Engineer: The target is a DUF3509 domain-containing protein from Pseudomonas: MSPERIAEILEQYLPFYECRISREADGQLTLHFDSRVTTRTHFTIPGVQPELITSEPAVRALSRALGNEFALVRAGQRRAPQVAAFGLHQGR

The starting design is an antibody Fv: VH: EVKLVESGGGLVKPGGSLKLSCAASGFTFSKFIMSWVRQTPEKRLEWVVSINGVDIQQYLDSVKGRFTVSRDNARNILYLQMTSLRSEDTAMYFCAREPSRSTGEDGGMDVWGAGTSVTVSS VL: DVLMTQTPLSLPVSLGDQASISCRSSQTDLPPNETPPVDWFLQKPGQSPKLLIYKISNRASGVPDRFSGSGSGTDFTLKISRVEAEDLGVYYCFQMSEEQSTFGGGTKLEIK

Predicted structure:
Amino acid sequence: MSPERIAEILEQYLPFYECRISREADGQLTLHFDSRVTTRTHFTIPGVQPELITSEPAVRALSRALGNEFALVRAGQRRAPQVAAFGLHQGR
Amino acid sequence: EVKLVESGGGLVKPGGSLKLSCAASGFTFSKFIMSWVRQTPEKRLEWVVSINGVDIQQYLDSVKGRFTVSRDNARNILYLQMTSLRSEDTAMYFCAREPSRSTGEDGGMDVWGAGTSVTVSS
Amino acid sequence: DVLMTQTPLSLPVSLGDQASISCRSSQTDLPPNETPPVDWFLQKPGQSPKLLIYKISNRASGVPDRFSGSGSGTDFTLKISRVEAEDLGVYYCFQMSEEQSTFGGGTKLEIK
């Protein structure tokens, strides 16, 4: 699945964020989210392995998990979104 | 030609129900964010509801629990089911489209219909 | 909730005049260089609204270059360099919000 298609699906399920995806030298993806409604809120999700997000249902599950974590960070209950809790691998 | 045509407006009593439709043509409907926007008799514009291609929805607080937006992407129709109508819901109701990332276009609510009139009166 | 306050409520002009319409967001805590997107619409008499400007300063397709938009912080401005008869009507600003997207109250551009 292309980075553009991944970002498209993420924005569909996270409508208050713009998503940019950069590819790292090792082939992992970094997801960048900026709030459409406040310029102070942005999140960076490094170490996303593209082989684990090869279908639309997998990207939907990722978007739901990120939405929950973004809400917890904004509420002060998290320092940063916790990617590993959703079956994604960082730094593997 | 890109077109949006609203229908289903009318005169209803308070507490009544009405279902609005918006028929879309000339574009890939499923890729666009669709909205209902109403204009009051005082000419104020109020955003009412938005729905994207995957049914993620946002509602004006005063209509939550009373209005339900839906879309039929196969038939290119946007709906607004209104219940428990109040006098303050009296307005011209417009449907509007907005590009999403899926469209490859940039912009805001760039196409509107002509509107359908809803009057809530005793 | 974000409120969008437009001034003036009515703006009488002669054809060929420059016109300036202001919109202020009630959103607080923004740094001066961080500006949420604001769109502008024109509703001509008897018509539905039409998009003029999106994301503060971008003209929609087919909008003449005499229309320009700008904004900083919570203050946004639409300018018309030389008013023509087809520019008459009511102008609305609009801002997206997570809970409530909001239109301004409108500014009527009309002939003196």

How does it sit?

Analyst: Every structure and outcome here is predicted, and none is measured. HC and LC mark the binder's heavy and light chains, each numbered sequentially.

HC R101 forms salt bridges with target E4 and E11, HC S102 hydrogen-bonds to target E8 and Q12, and HC N52 bonds to the Q12 backbone. HC V54, I56 and Q58 cover target Q12, Y13, P15 and F16. LC M96 rests against target R36 and V37, while LC E98 meets target F16 and V37 and pairs with R74.

Engineer: What happens in the trial of HC S102N with LC S97M/E98F?

Analyst: It is predicted to bind more weakly. HC N102 loses the serine's hydrogen bonds, and LC F98 trades the salt bridge to target R74 for packing. Either polar loss could matter; LC M97 stays peripheral.

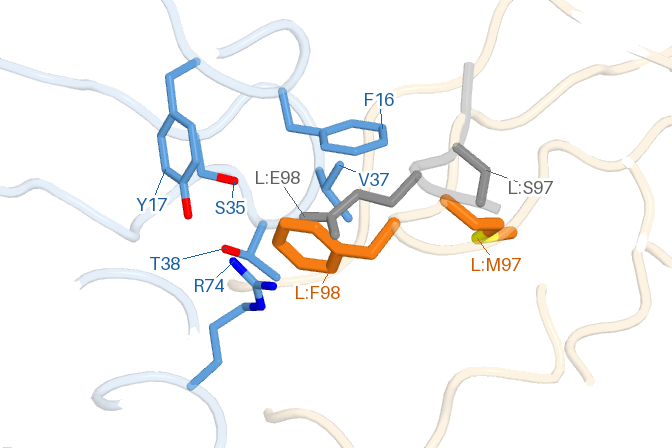
LC S97M/E98F near target F16, V37 and R74, with old side chains gray, new ones orange and target residues blue. Dashes in these pictures mark polar contacts in a single prediction; the text counts only contacts that most of the models share.

Engineer: And HC R101K with LC P31W/S97Y?

Analyst: By the model, binding is far less likely. No reliable placement emerges. Lysine keeps the charge but may not reproduce arginine's network with target E4, E11 and C19; the bulky LC substitutions could also interfere.

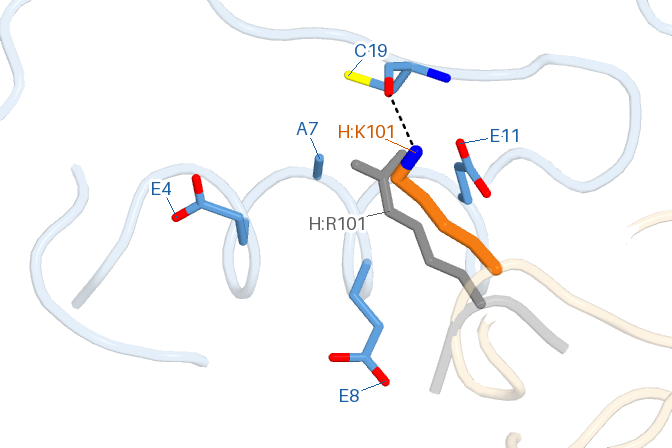
HC R101K with target E4, E8, E11 and C19.

Engineer: What about LC E34M/E98D?

Analyst: This is also far less likely to bind, by the model, and its position is uncertain. The shorter aspartate might not reach target R74, though the contacts cannot establish that.

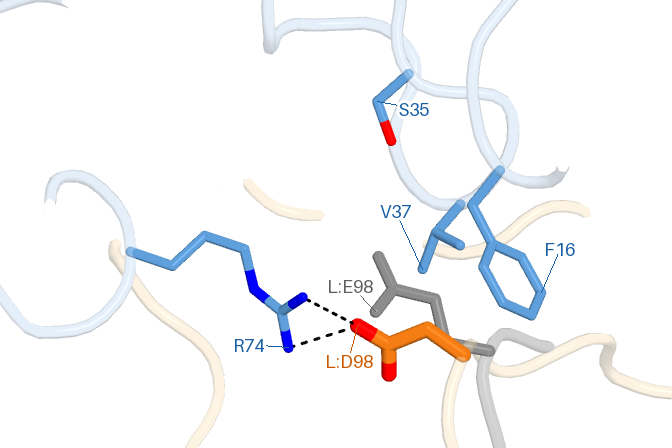
LC E98D with target F16, V37 and R74.

Engineer: HC N52K/V54T with LC L30I?

Analyst: The model makes binding much less likely and finds no dependable arrangement. Both HC substitutions alter residues that hold target Q12, so disruption there is plausible.

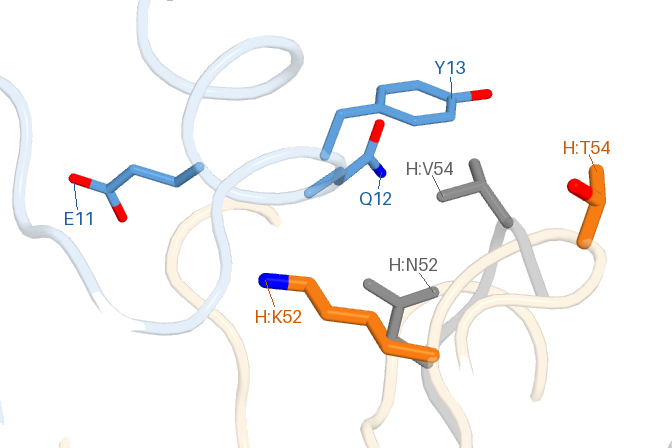
HC N52K/V54T overlaid on the baseline pose, near target Q12 and Y13.

Engineer: How does HC N52L/S102E with LC E34T fare?

Analyst: It is far less likely to bind, by the model, with no settled pose. Leucine's side chain cannot hydrogen-bond to target Q12, and HC E102 may be repelled by target E8.

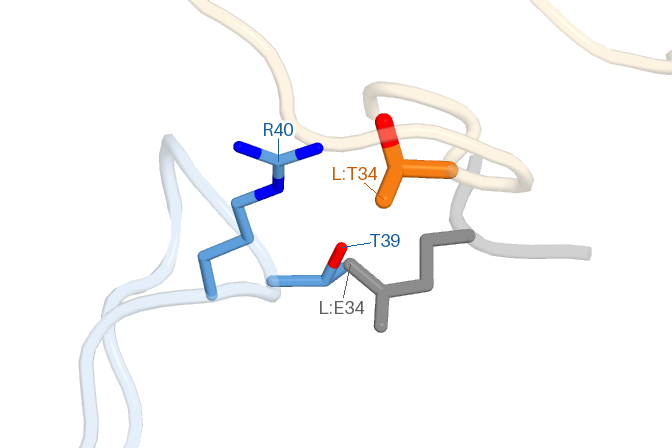
LC E34T overlaid on the baseline pose, near target T39 and R40.

Engineer: And HC V54P/S102D with LC E34R?

Analyst: Modelled binding is again far less likely, and the placement is unresolved. Proline may distort its loop, aspartate may repel target E8, and arginine may repel target R40.

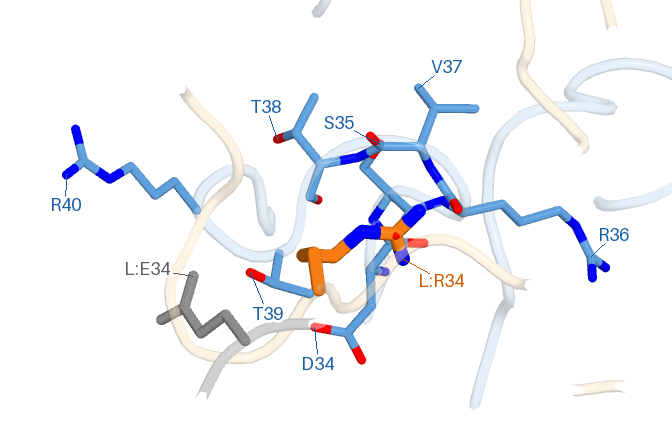
LC E34R overlaid on the baseline pose, near target D34 through R40.

Engineer: What does LC Q27K/P37V/S97E do?

Analyst: It is predicted to bind more tightly and becomes the baseline. LC V37 nestles against target R36, V37 and T38 and makes a backbone hydrogen bond with target V37. Proline has no amide hydrogen to donate, so replacing it plausibly helps, although the substitutions are not separated. LC K27 and E97 make little contact.

Elsewhere, HC E98 gains a salt bridge to target R36 and HC G53 bonds to target Q12, while HC R101 loses its bridge to target E11.

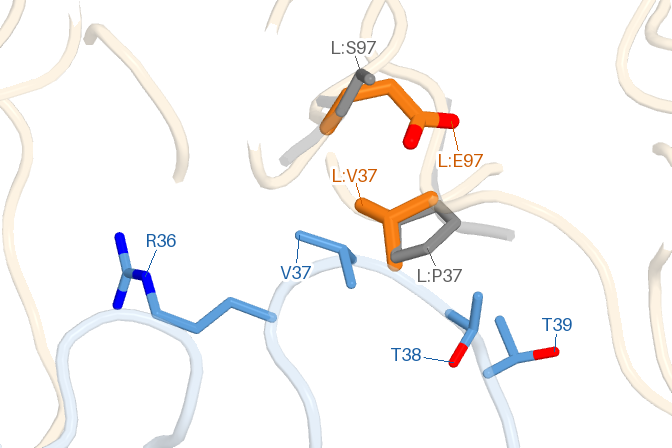
LC P37V/S97E near target R36 through T39, with the old binder overlaid on the new pose.

Engineer: From there, HC G53A/E98K?

Analyst: Predicted binding is weaker. HC K98 puts a positive charge beside target R36, probably turning attraction into repulsion, and HC A53 loses the bond to target Q12.

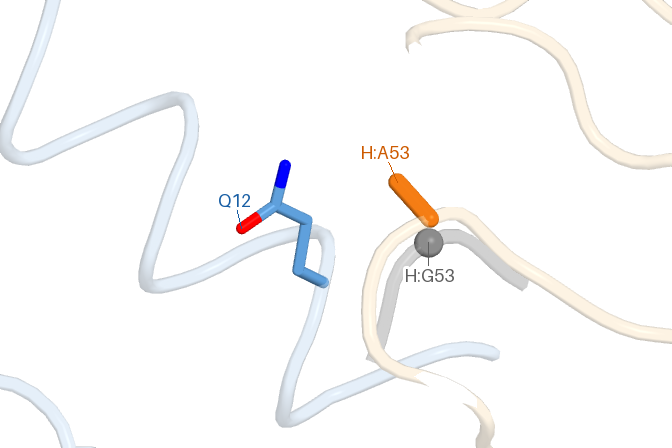
HC G53A beside target Q12.

Engineer: What about HC N52L/P99R?

Analyst: It is predicted to bind much more weakly. HC L52 lies against target P15 and F16, but both it and HC G53 lose their bonds to target Q12. The new packing apparently cannot compensate, though HC R99, which only grazes target R36, may also disturb its loop.

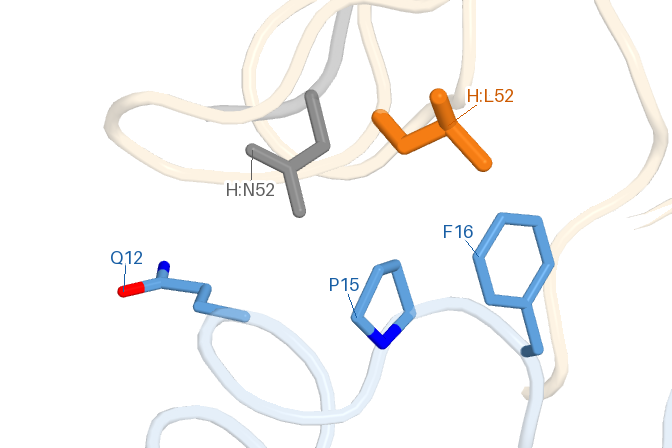
HC N52L with target Q12, P15 and F16.

Engineer: And HC K31H/P99E?

Analyst: Much weaker binding is predicted. HC E99 gains a backbone bond to target R36, but HC G53, S100 and R101 lose bonds to target Q12, E11 and E18, respectively. HC H31 stays marginal, so the proline may be what organizes this region.

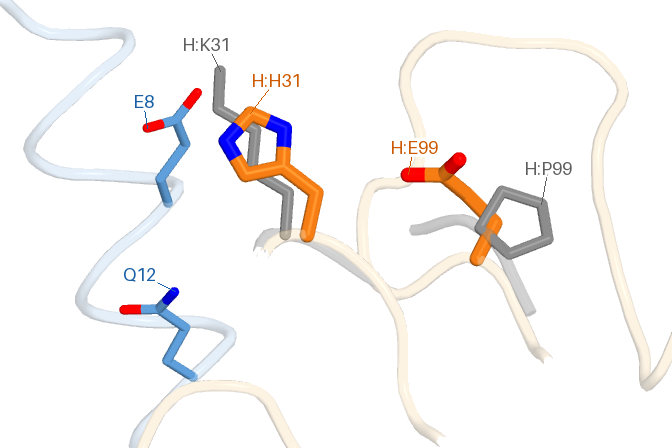
HC K31H/P99E with target E8 and Q12.

Engineer: How about HC S30R/I33Y/S100H?

Analyst: This design is predicted to bind more tightly and is carried forward. HC R30 gains a salt bridge to target E8, despite target R5 nearby, and HC Y33 reaches target P15. Where serine only bonded to target E11, HC H100 lies against E11, P15, E18 and R36 and bonds to the target's Y17 backbone. Any of these could contribute.

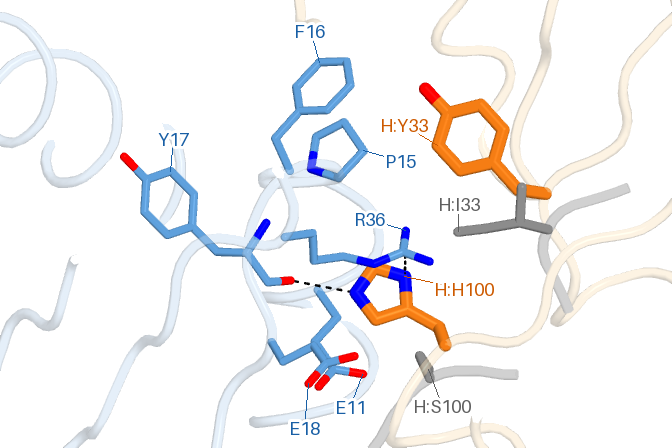
HC I33Y/S100H with target E11, P15, Y17, E18 and R36.

Engineer: LC P36A/E97L?

Analyst: Predicted binding is about the same, so the baseline stays. Both positions only brush the target before and after, and new contacts from LC E34 to target T38 through R40 bring no evident benefit.

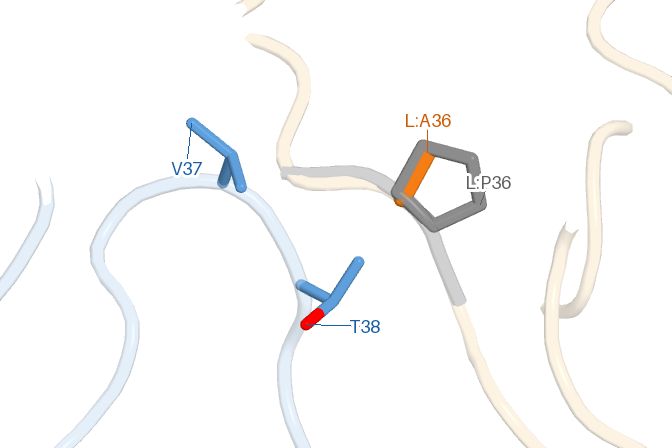
LC P36A near target V37 and T38.

Engineer: What about HC H100S with LC E34L/E98F?

Analyst: It is predicted to bind more weakly. HC S100 exchanges broad packing for a bond to target E11, and LC L34 loses hydrogen bonds to target T38 and T41. Extra packing by LC F98 seems insufficient to offset this.

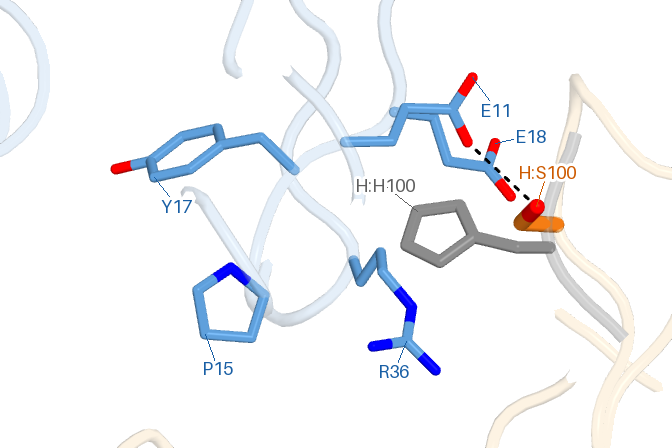
HC H100S with target E11, P15, E18 and R36.

Engineer: And HC R30Y with LC I56L/E98K?

Analyst: The model sees little change in binding, and the baseline holds. HC Y30 replaces the salt bridge to target E8 with a hydrogen bond and packing, while LC L56 meets target T39. LC K98 sits near the like-charged target R74, but LC E34 now pairs with that arginine, perhaps compensating.

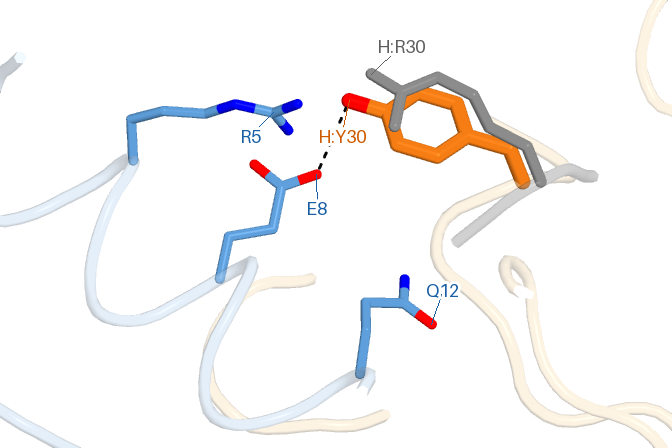
HC R30Y with target R5, E8 and Q12.

Engineer: HC G53L/S102A with LC I56K?

Analyst: Binding is predicted to be far weaker. HC L53 keeps the backbone bond to target Q12, but HC A102 loses its bonds to target E11, and LC K56 has no stable contact. The missing hydroxyl is a reasonable suspect, alongside lost packing at target P15.

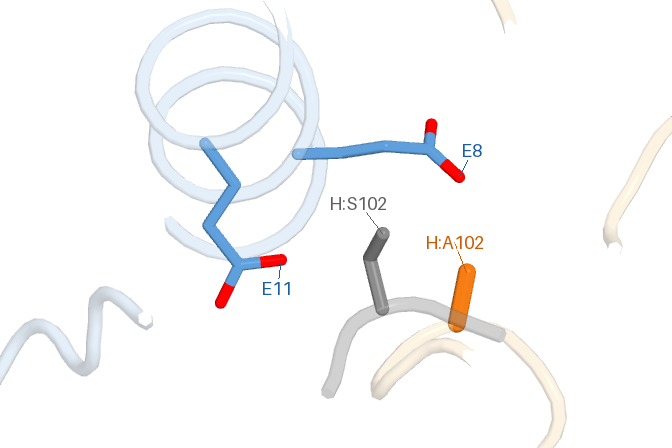
HC S102A with target E8 and E11.

Engineer: How does HC V54R with LC M96Y fare?

Analyst: Predicted affinity is essentially unchanged, so neither is kept. HC R54 retains packing at target Q12 and Y13 and pairs with target E56, but approaches target R5. LC Y96 loses contact with target F16. Gains and costs may cancel.

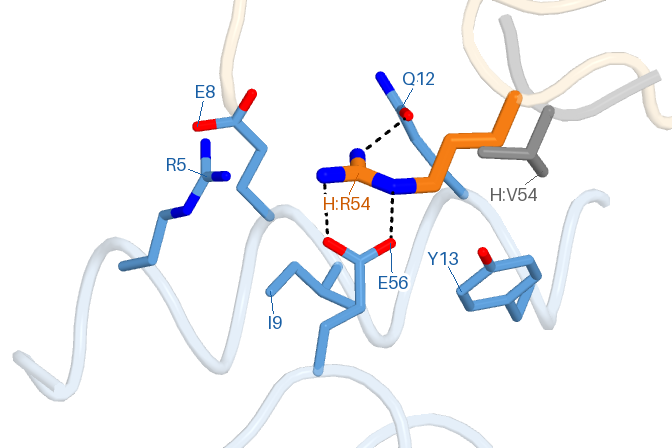
HC V54R with target R5, Q12, Y13 and E56.

Engineer: What about HC Y33I/H100L?

Analyst: Tighter binding is predicted, making this the baseline. Restoring HC I33 gives up its contact with target P15, and HC L100 packs only against target E11 and R36. HC R101 regains its backbone bond to target E18. Leucine may suit the aliphatic stems of its charged neighbours, though the reversion could matter too.

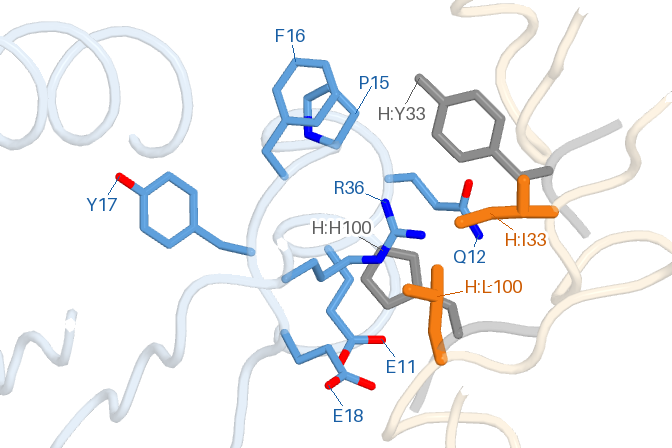
HC Y33I/H100L with target E11, P15, E18 and R36.

Engineer: And HC Q58F/L100H?

Analyst: It is predicted to bind more weakly. HC F58 adds contact with target P15, and HC H100 keeps leucine's partners. However, HC R101 loses its bond to target E18 and approaches the positive target R20. That bond also disappears with the earlier histidine, suggesting the ring shifts the loop.

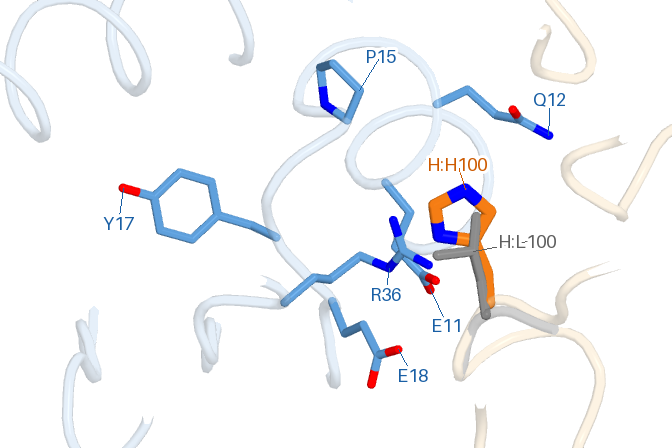
HC L100H with target E11, E18 and R36.

Engineer: Which design comes out best?

Analyst: The one carrying HC S30R/S100L and LC Q27K/P37V/S97E, predicted to bind far more tightly than the start: VH: EVKLVESGGGLVKPGGSLKLSCAASGFTFRKFIMSWVRQTPEKRLEWVVSINGVDIQQYLDSVKGRFTVSRDNARNILYLQMTSLRSEDTAMYFCAREPLRSTGEDGGMDVWGAGTSVTVSS VL: DVLMTQTPLSLPVSLGDQASISCRSSKTDLPPNETPVVDWFLQKPGQSPKLLIYKISNRASGVPDRFSGSGSGTDFTLKISRVEAEDLGVYYCFQMEEEQSTFGGGTKLEIK

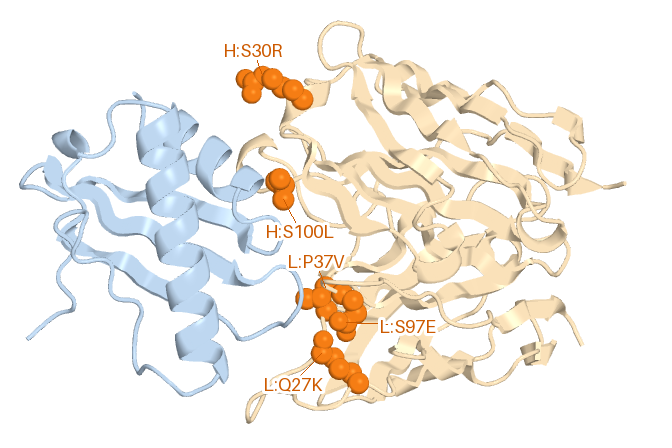
The final complex, with the target pale blue, the binder pale orange and side chains that differ from the start as orange spheres.

Engineer: What does this target want from a binder?

Analyst: Substitutions come in groups, so individual preferences are inferred. Along target E8, E11 and Q12, the predictions favor compact hydrogen-bonding residues, HC N52, G53 and S102, with arginine or tyrosine at HC 30 reaching E8. Around target R36 they favor acidic HC E98 and aliphatic HC L100, with HC P99 retained and HC R101 engaging target E18 and D34. HC V54, I56 and Q58 cover target Y13, P15 and F16.

Along target R36 through T41, they favor valine at LC 37 for packing and backbone pairing, and glutamate at LC 34 for hydrogen bonds. They disfavor a positive charge facing target R36, replacing HC N52, P99 or S102, and trading well-placed hydrogen bonds for hydrophobic bulk.